The target is the HopJ type III effector protein: MAQALLEQLKNGQAKFADVMSYIEQHYTHTPTAFQNGAQHNASTENQGSAKVFSFAQLNGLNPEDTLALFAEHYAVVLATPESTDHQNIRQFMQHGWQGIKFEGQALAAK

The starting binder is a nanobody (VHH) of 113 residues: QVQLQESGGGLVQPGGSLRLSCAASGTDFLSLAMGWYRQAPGKERELVASIVLAVYTYYAESVEGRFTISRDNVKNTLYLQMNSLKPEDTAMYYCRDLLRKSWGQGTQVTVSS

Computed backbone of the complex, before any changes:
Amino acid sequence: MAQALLEQLKNGQAKFADVMSYIEQHYTHTPTAFQNGAQHNASTENQGSAKVFSFAQLNGLNPEDTLALFAEHYAVVLATPESTDHQNIRQFMQHGWQGIKFEGQALAAK
Amino acid sequence: QVQLQESGGGLVQPGGSLRLSCAASGTDFLSLAMGWYRQAPGKERELVASIVLAVYTYYAESVEGRFTISRDNVKNTLYLQMNSLKPEDTAMYYCRDLLRKSWGQGTQVTVSS
Repeated sequence: MAQALLEQLKNGQAKFADVMSYIEQHYTHTPTAFQNGAQHNASTENQGSAKVFSFAQLNGLNPEDTLALFAEHYAVVLATPESTDHQNIRQFMQHGWQGIKFEGQALAAK
Repeated sequence: QVQLQESGGGLVQPGGSLRLSCAASGTDFLSLAMGWYRQAPGKERELVASIVLAVYTYYAESVEGRFTISRDNVKNTLYLQMNSLKPEDTAMYYCRDLLRKSWGQGTQVTVSS
């Protein structure tokens, strides 16, 4: 299932909203705090990123495919290397999976 | 680790066109974030165009409207279509994997009457 979504993203046929809809269709989300490199994310913050990273972990995605799930936001980050927005994308580009630590289970399969 | 090989350079008259190609060696795949750079003699390498996830493109102002970056995921090949070439486009052109930060060996483009 994740492979079809990734192919759509890689062919330019899906956006971040489609990723969010796909995850919400197949998983129940529980707001969950997590660390991502230098970025600490409370359970009330950045839960779209929590969904992406938890989904990618559950599906065994490598870092490149995980970044593709951010879709247009990943492209903005690559076009703006000196900006400080989208810290969860920038931190993951630097640290990969080693920088990710969840304080609980953000996604449970339906 | 990825070895990139550019091709398609050459000598062309002003106003002419060239299409550059870039392929990964062996069984490696181009990353989702690829770009073309160029370096004229005595100058630093500059980004000419980039493409992310097949659809998110960037162009330097000096080439916008004349150059088109694209990729063919079936052929695992990155392209740069260069139209309306000018003498100032003369440079060594490099393919770059923006995620892995690796470079190709370059292909020379010379625009001269």

Numbering runs sequentially along each chain, not by an antibody scheme. The target site is largely helical, taking in K10 and N11, the adjoining loop residue G12, and a stretch from E64 to L78. The binder reaches it with L32 in CDR1, residues 52 to 56 in CDR2, and L99 and R100 in CDR3.

All structures and binding effects here are computed, and only experiments could confirm them. Each step mutates the binder and compares it with the parent, the best design so far.

## Step 1: S31E + A54I

This pair comes out far behind in the prediction. In the parent, S31 grazes target E64 and A54 rests against target N11. The variant cannot be placed reliably, so its contacts are unknown. Repulsion between two glutamates and crowding by the branched isoleucine are both plausible causes.

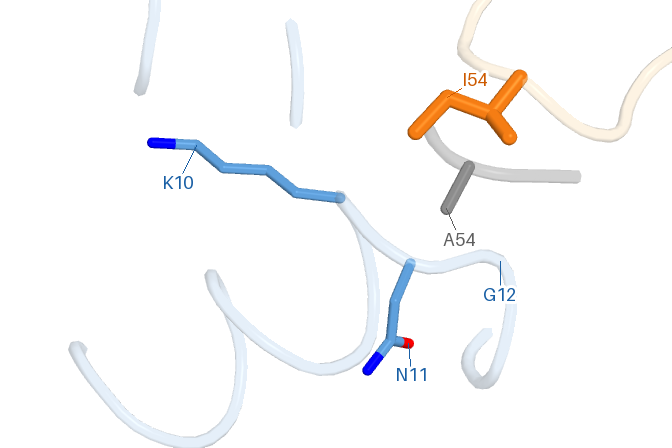
A54I near target K10, N11 and G12, with the old side chain in gray, the new one in orange and target residues in blue. Here and below, any dashes link polar atoms that lie close in one sampled model; the text counts only contacts that most of the models share.

## Step 2: L53P

L53P is predicted to weaken binding. The parent's leucine covers target A68 and A71, small residues that leave room for a hydrophobic partner. No dependable pose emerges for the variant. Proline has less reach and constrains the backbone, so it may distort CDR2.

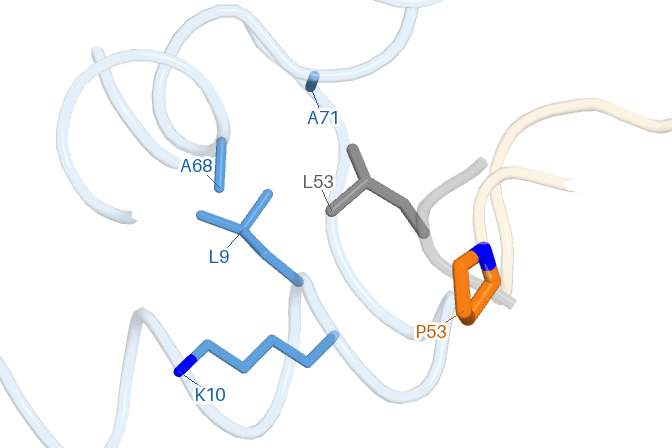
L53P laid onto the parent's pose, with target L9, K10, A68 and A71.

## Step 3: V52G

With V52G, computed binding goes down. Valine sits against a hydrophobic patch formed by target Y74, A75 and L78. Glycine only brushes Y74 and L78, and the binder adopts a different pose, suggesting that the valine helps hold the original arrangement.

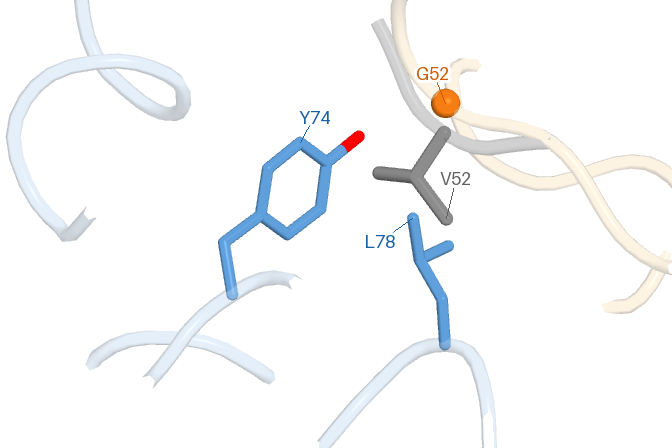
V52G near target Y74 and L78, with the old binder laid onto the new pose.

## Step 4: A33V

The A33V variant is expected to be a much weaker binder. A33, in CDR1, lies at the edge of target Y74 and L78. Extra hydrophobic bulk might seem suitable there, but the pose becomes uncertain. There may be too little room for valine's branch.

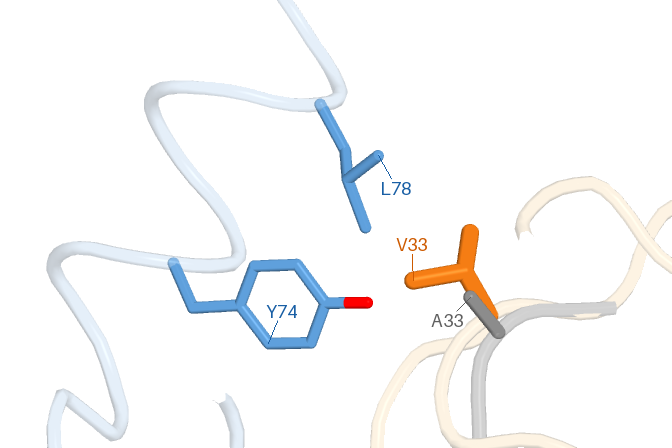
A33V laid onto the parent's pose, beside target Y74 and L78.

## Step 5: S31W + A33V

Predicted binding is sharply reduced by S31W + A33V. A large indole replaces the serine near target E64, valine again stands in for the alanine near target Y74 and L78, and no reliable complex forms. A33V alone causes a large loss, so we learn only that tryptophan does not rescue it.

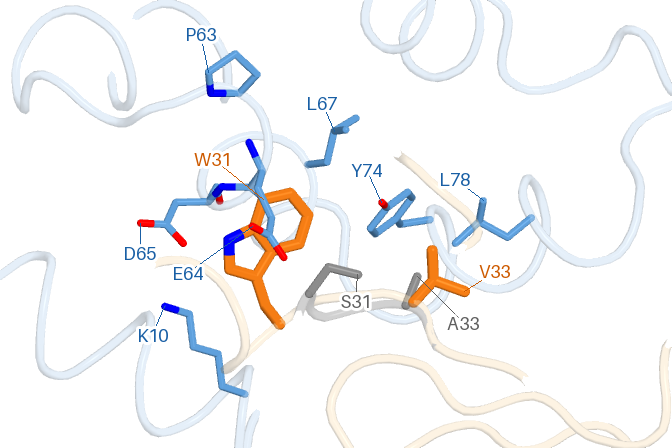
S31W + A33V laid onto the parent's pose, with target residues including E64, Y74 and L78.

## Step 6: L32A

L32A leaves predicted binding essentially unchanged. Leucine lies against target K10 and E64, and its backbone hydrogen-bonds to E64. Alanine keeps only a faint contact with E64, while binder L53 picks up target L9, which may compensate. A residue can make visible contacts and still be replaceable. The parent keeps L32.

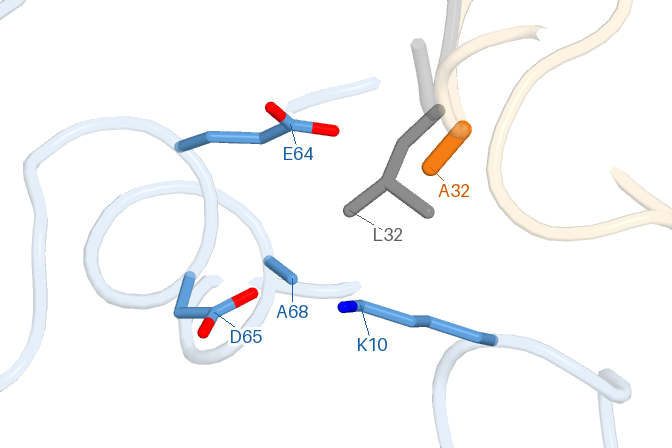
L32A with target K10, E64, D65 and A68.

## Step 7: V55H + Y56R

Computed binding drops steeply with V55H + Y56R. In the parent, V55 meets target G12, and Y56 spreads over target A71, E72 and A75. Arginine could in principle pair with E72, but the model finds no convincing pose. Losing the flat ring or putting a larger polar group against G12 could be responsible.

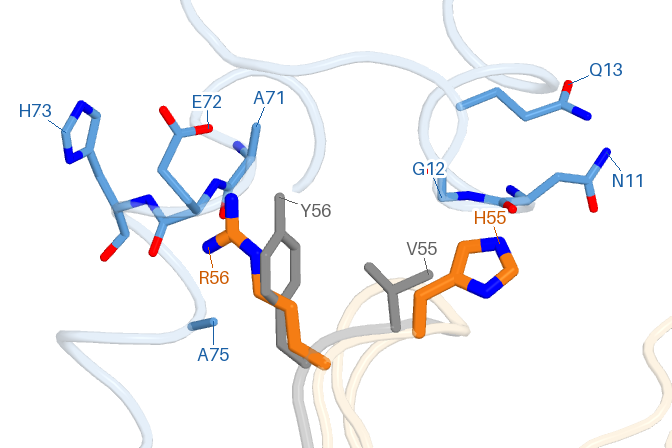
V55H + Y56R laid onto the parent's pose, with target residues including G12, A71, E72 and A75.

## Step 8: L53Y + Y56L

These mutations put the design far behind in the prediction. They exchange the leucine over target A68 and A71 with the tyrosine over target A71, E72 and A75, and the placement becomes unreliable. The loop's composition is the same, so the location of each shape appears to matter.

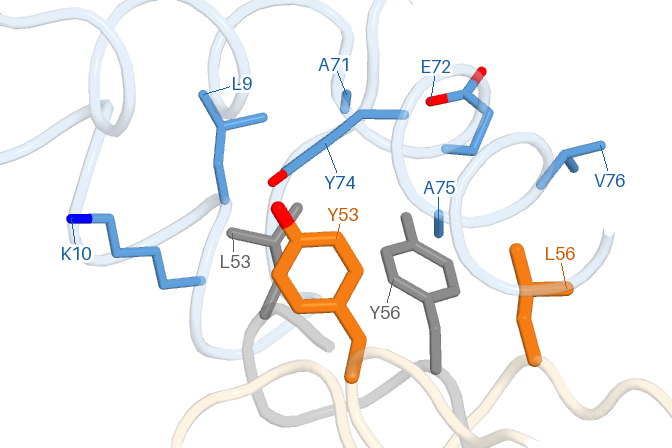
L53Y + Y56L with target residues including K10, A71, E72 and A75.

## Step 9: V55T + Y56S

V55T + Y56S is predicted to weaken binding greatly. Threonine keeps valine's shape beside target G12 but adds a hydroxyl, while serine removes the ring that covers target A71, E72 and A75. Lost nonpolar surface is a reasonable explanation, though the variant has no trustworthy pose to check it against.

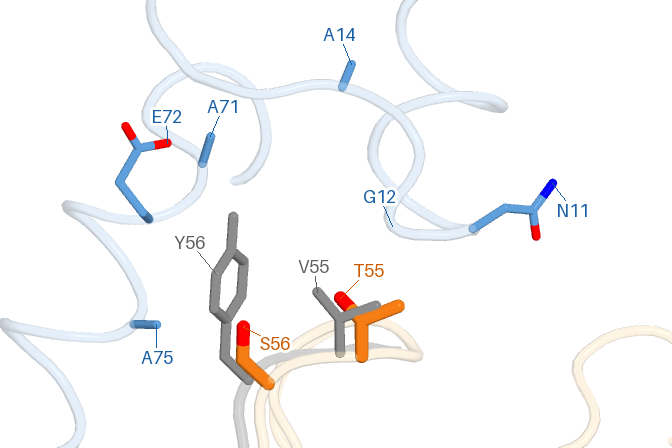
V55T + Y56S laid onto the parent's pose, with target residues including G12, A71, E72 and A75.

## Step 10: A33F

A33F comes out well behind in the prediction, by a large margin. A phenyl ring replaces the methyl group next to target Y74 and L78, and the binder no longer docks with certainty. Together with A33V, this suggests a tight space, even though the parent's contact is light.

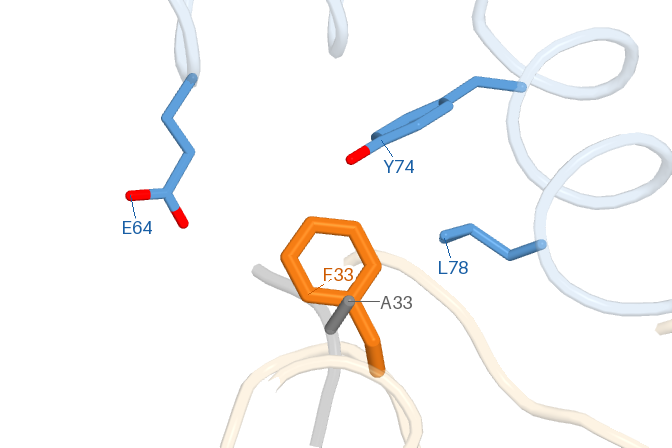
A33F with target E64, Y74 and L78.

## Step 11: L53M + Y56S

A much weaker binder is expected from L53M + Y56S. Methionine offers target A68 and A71 a more flexible hydrophobic chain, and serine again strips the ring away from target A71, E72 and A75. The pose is unresolved. Y56S is shared with step 9, which makes it a suspect, but it is never tested alone.

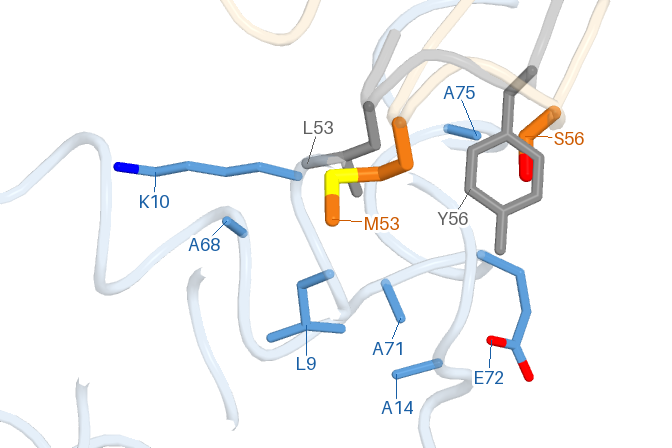
L53M + Y56S with target residues including A68, A71, E72 and A75.

## Step 12: L99K

Computed binding holds about level with L99K. Leucine lies against target E64, whereas lysine contacts target M93 instead of pairing with that acid. Binder R100 loses its salt bridge to E64, and binder S31 gains a hydrogen bond to it. These changes may roughly cancel, and the parent stays.

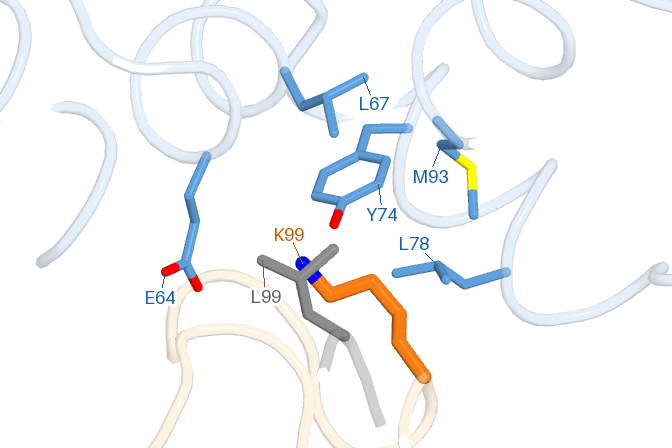
L99K with target residues including E64, L67 and M93.

## Step 13: V52T + Y56H

This pair is about even with the parent in the prediction. The pose, however, is different: T52 leaves the target's Y74, A75 and L78 for its V76, and H56 gives up target A71, E72 and A75 to skim V76 as well. The tie therefore says little about whether these residues suit the original site. Neither is carried forward.

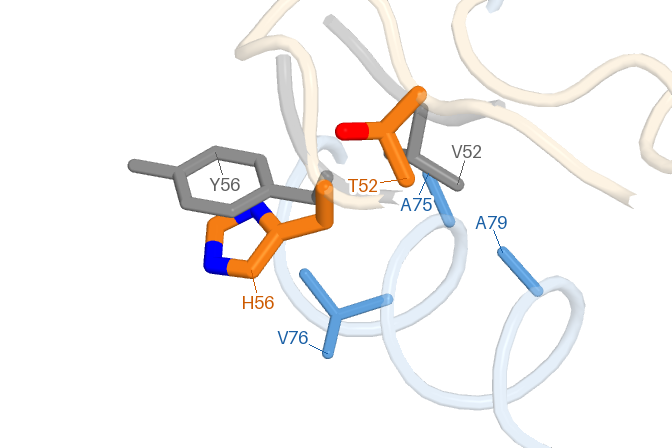
V52T + Y56H near target A75, V76 and A79, with the old binder laid onto the new pose.

## Step 14: S31D + A54L

Predicted binding falls a long way with S31D + A54L, and no credible pose remains. As in step 1, an acid is placed near target E64 and a larger hydrophobic group near target N11. The repeat argues against that combination without telling us whether charge or bulk is to blame.

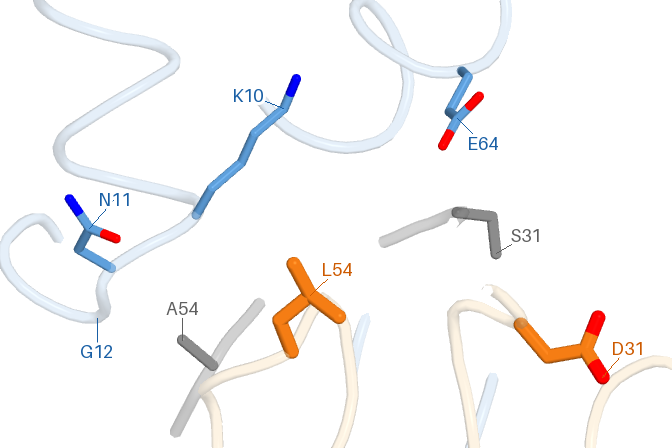
S31D + A54L with target K10, N11, G12 and E64.

## Step 15: V52R + V55L

V52R + V55L is expected to bind far more weakly. A long, charged arginine replaces the valine on target Y74, A75 and L78, and a longer leucine replaces the valine at target G12. The variant's position is uncertain. Burying a charge on a hydrophobic patch is usually costly, but crowding at G12 may also contribute.

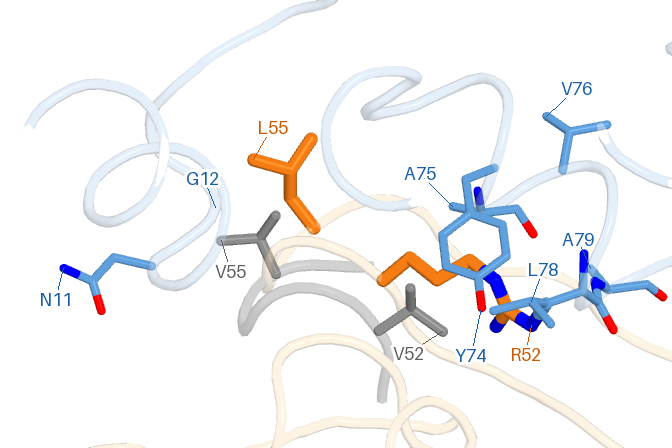
V52R + V55L with target residues including G12, Y74, A75 and L78.

## Step 16: F29S + A54G

With these mutations, computed binding goes down. Position 29, in CDR1, makes no lasting target contact as either residue. Glycine at 54 loses alanine's contact with target N11, and the salt bridge from binder R100 to target E64 disappears. A looser CDR2 could explain the result, although F29S may act indirectly.

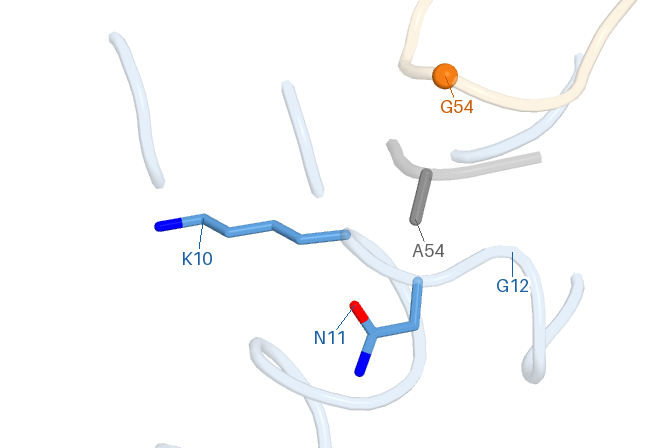
A54G near target K10, N11 and G12.

## Step 17: L99Y

L99Y is predicted to strengthen binding greatly. Where leucine meets only target E64, tyrosine lies against target P63, E64 and L67 and hydrogen-bonds to the backbone of E64. The gain probably comes from a ring that covers more nonpolar surface and carries a hydroxyl able to anchor it. It comes despite the loss of binder R100's salt bridge to E64. This variant becomes the parent.

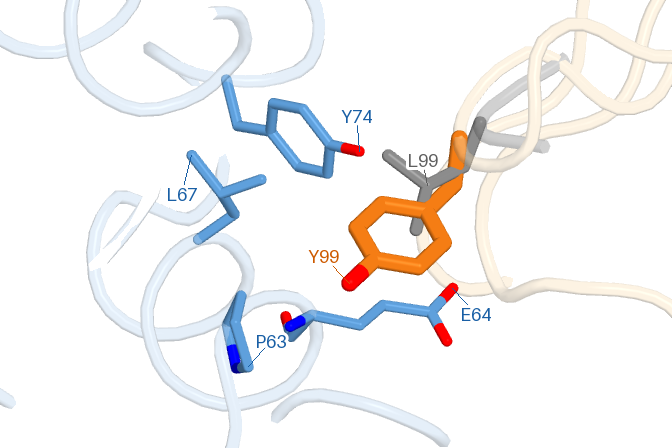
L99Y with target P63, E64, L67 and Y74.

## Step 18: A33S + Y99W

Against the new parent, A33S + Y99W comes out behind in the prediction. Serine keeps alanine's light contacts with target E64, Y74 and L78. Tryptophan still covers target P63, E64 and L67 and extends to M93, but lacks tyrosine's hydrogen bond.

Elsewhere, binder L32 loses its contacts with target K10 and E64, including its backbone hydrogen bond. Binder S31 gains a hydrogen bond to K10, binder L53 also reaches K10, and binder R100 regains its salt bridge. The lost hydrogen bonds may outweigh these additions, but we cannot assign the result to either mutation. The parent keeps A33 and Y99.

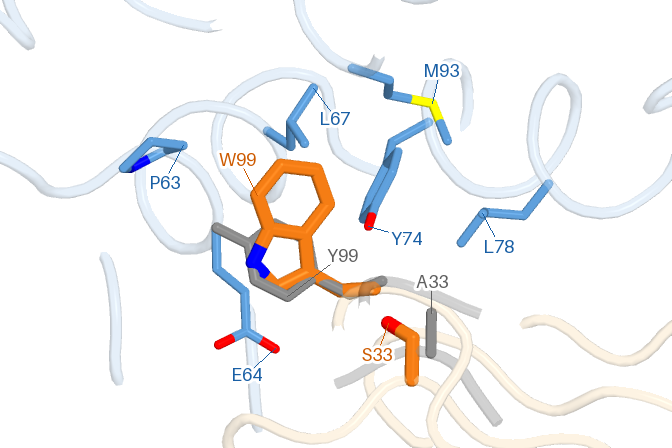
A33S + Y99W with target P63, E64, L67, Y74, L78 and M93.

## Step 19: F29S + K101Q

Predicted binding is improved by F29S + K101Q. Position 29 again has no persistent target contact, and glutamine at 101, in CDR3, drops lysine's glancing contact with target M93. The contacts do not explain the gain, and neither mutation is tested alone. Both are carried forward.

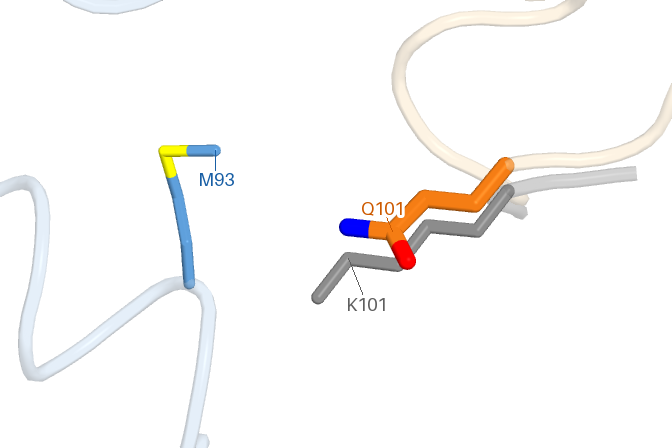
K101Q near target M93.

## The resulting design

The best design carries F29S + L99Y + K101Q and is expected to be a much stronger binder than the start: QVQLQESGGGLVQPGGSLRLSCAASGTDSLSLAMGWYRQAPGKERELVASIVLAVYTYYAESVEGRFTISRDNVKNTLYLQMNSLKPEDTAMYYCRDLYRQSWGQGTQVTVSS

Its interface is modelled with confidence. L32 and CDR2 keep their starting contacts, and binder Y58 also meets target A79. Y99 rests on target E64 and L67, although the P63 contact and hydrogen bond of step 17 are not evident in this model.

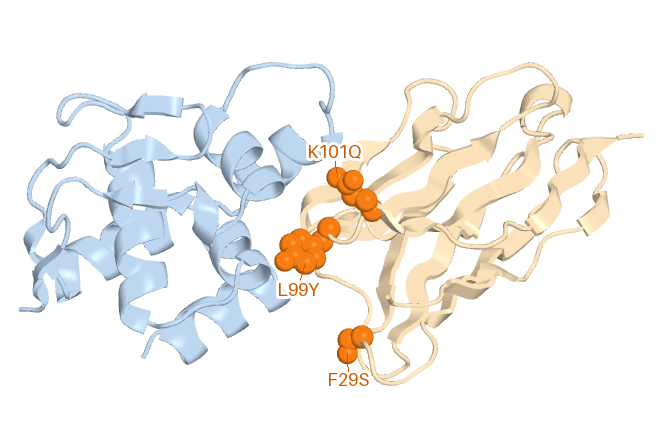
The final complex, with the target in pale blue, the binder in pale orange and the side chains that differ from the start as orange spheres.

## What this target wants

The predictions favor tyrosine at binder position 99, against target E64 and L67. This is the only gain traced to a single mutation. They also favor keeping the shape of CDR2: compact, hydrophobic V52 on target Y74, A75 and L78, L53 over A68 and A71, small A54 by N11, V55 at G12, and the ring of Y56 across A71, E72 and A75. The evidence for positions 54 to 56 comes only from paired mutations.

Binder position 33 does best small, while 32 tolerates alanine. S29 and Q101 are favored as a pair, for reasons the interface does not reveal. The R100 salt bridge to target E64 appears dispensable.

The predictions argue against bulk at 33, glycine at 52, proline at 53, and an acid at 31 combined with a larger residue at 54. Overall, they favor closely fitted nonpolar and aromatic side chains over added charge.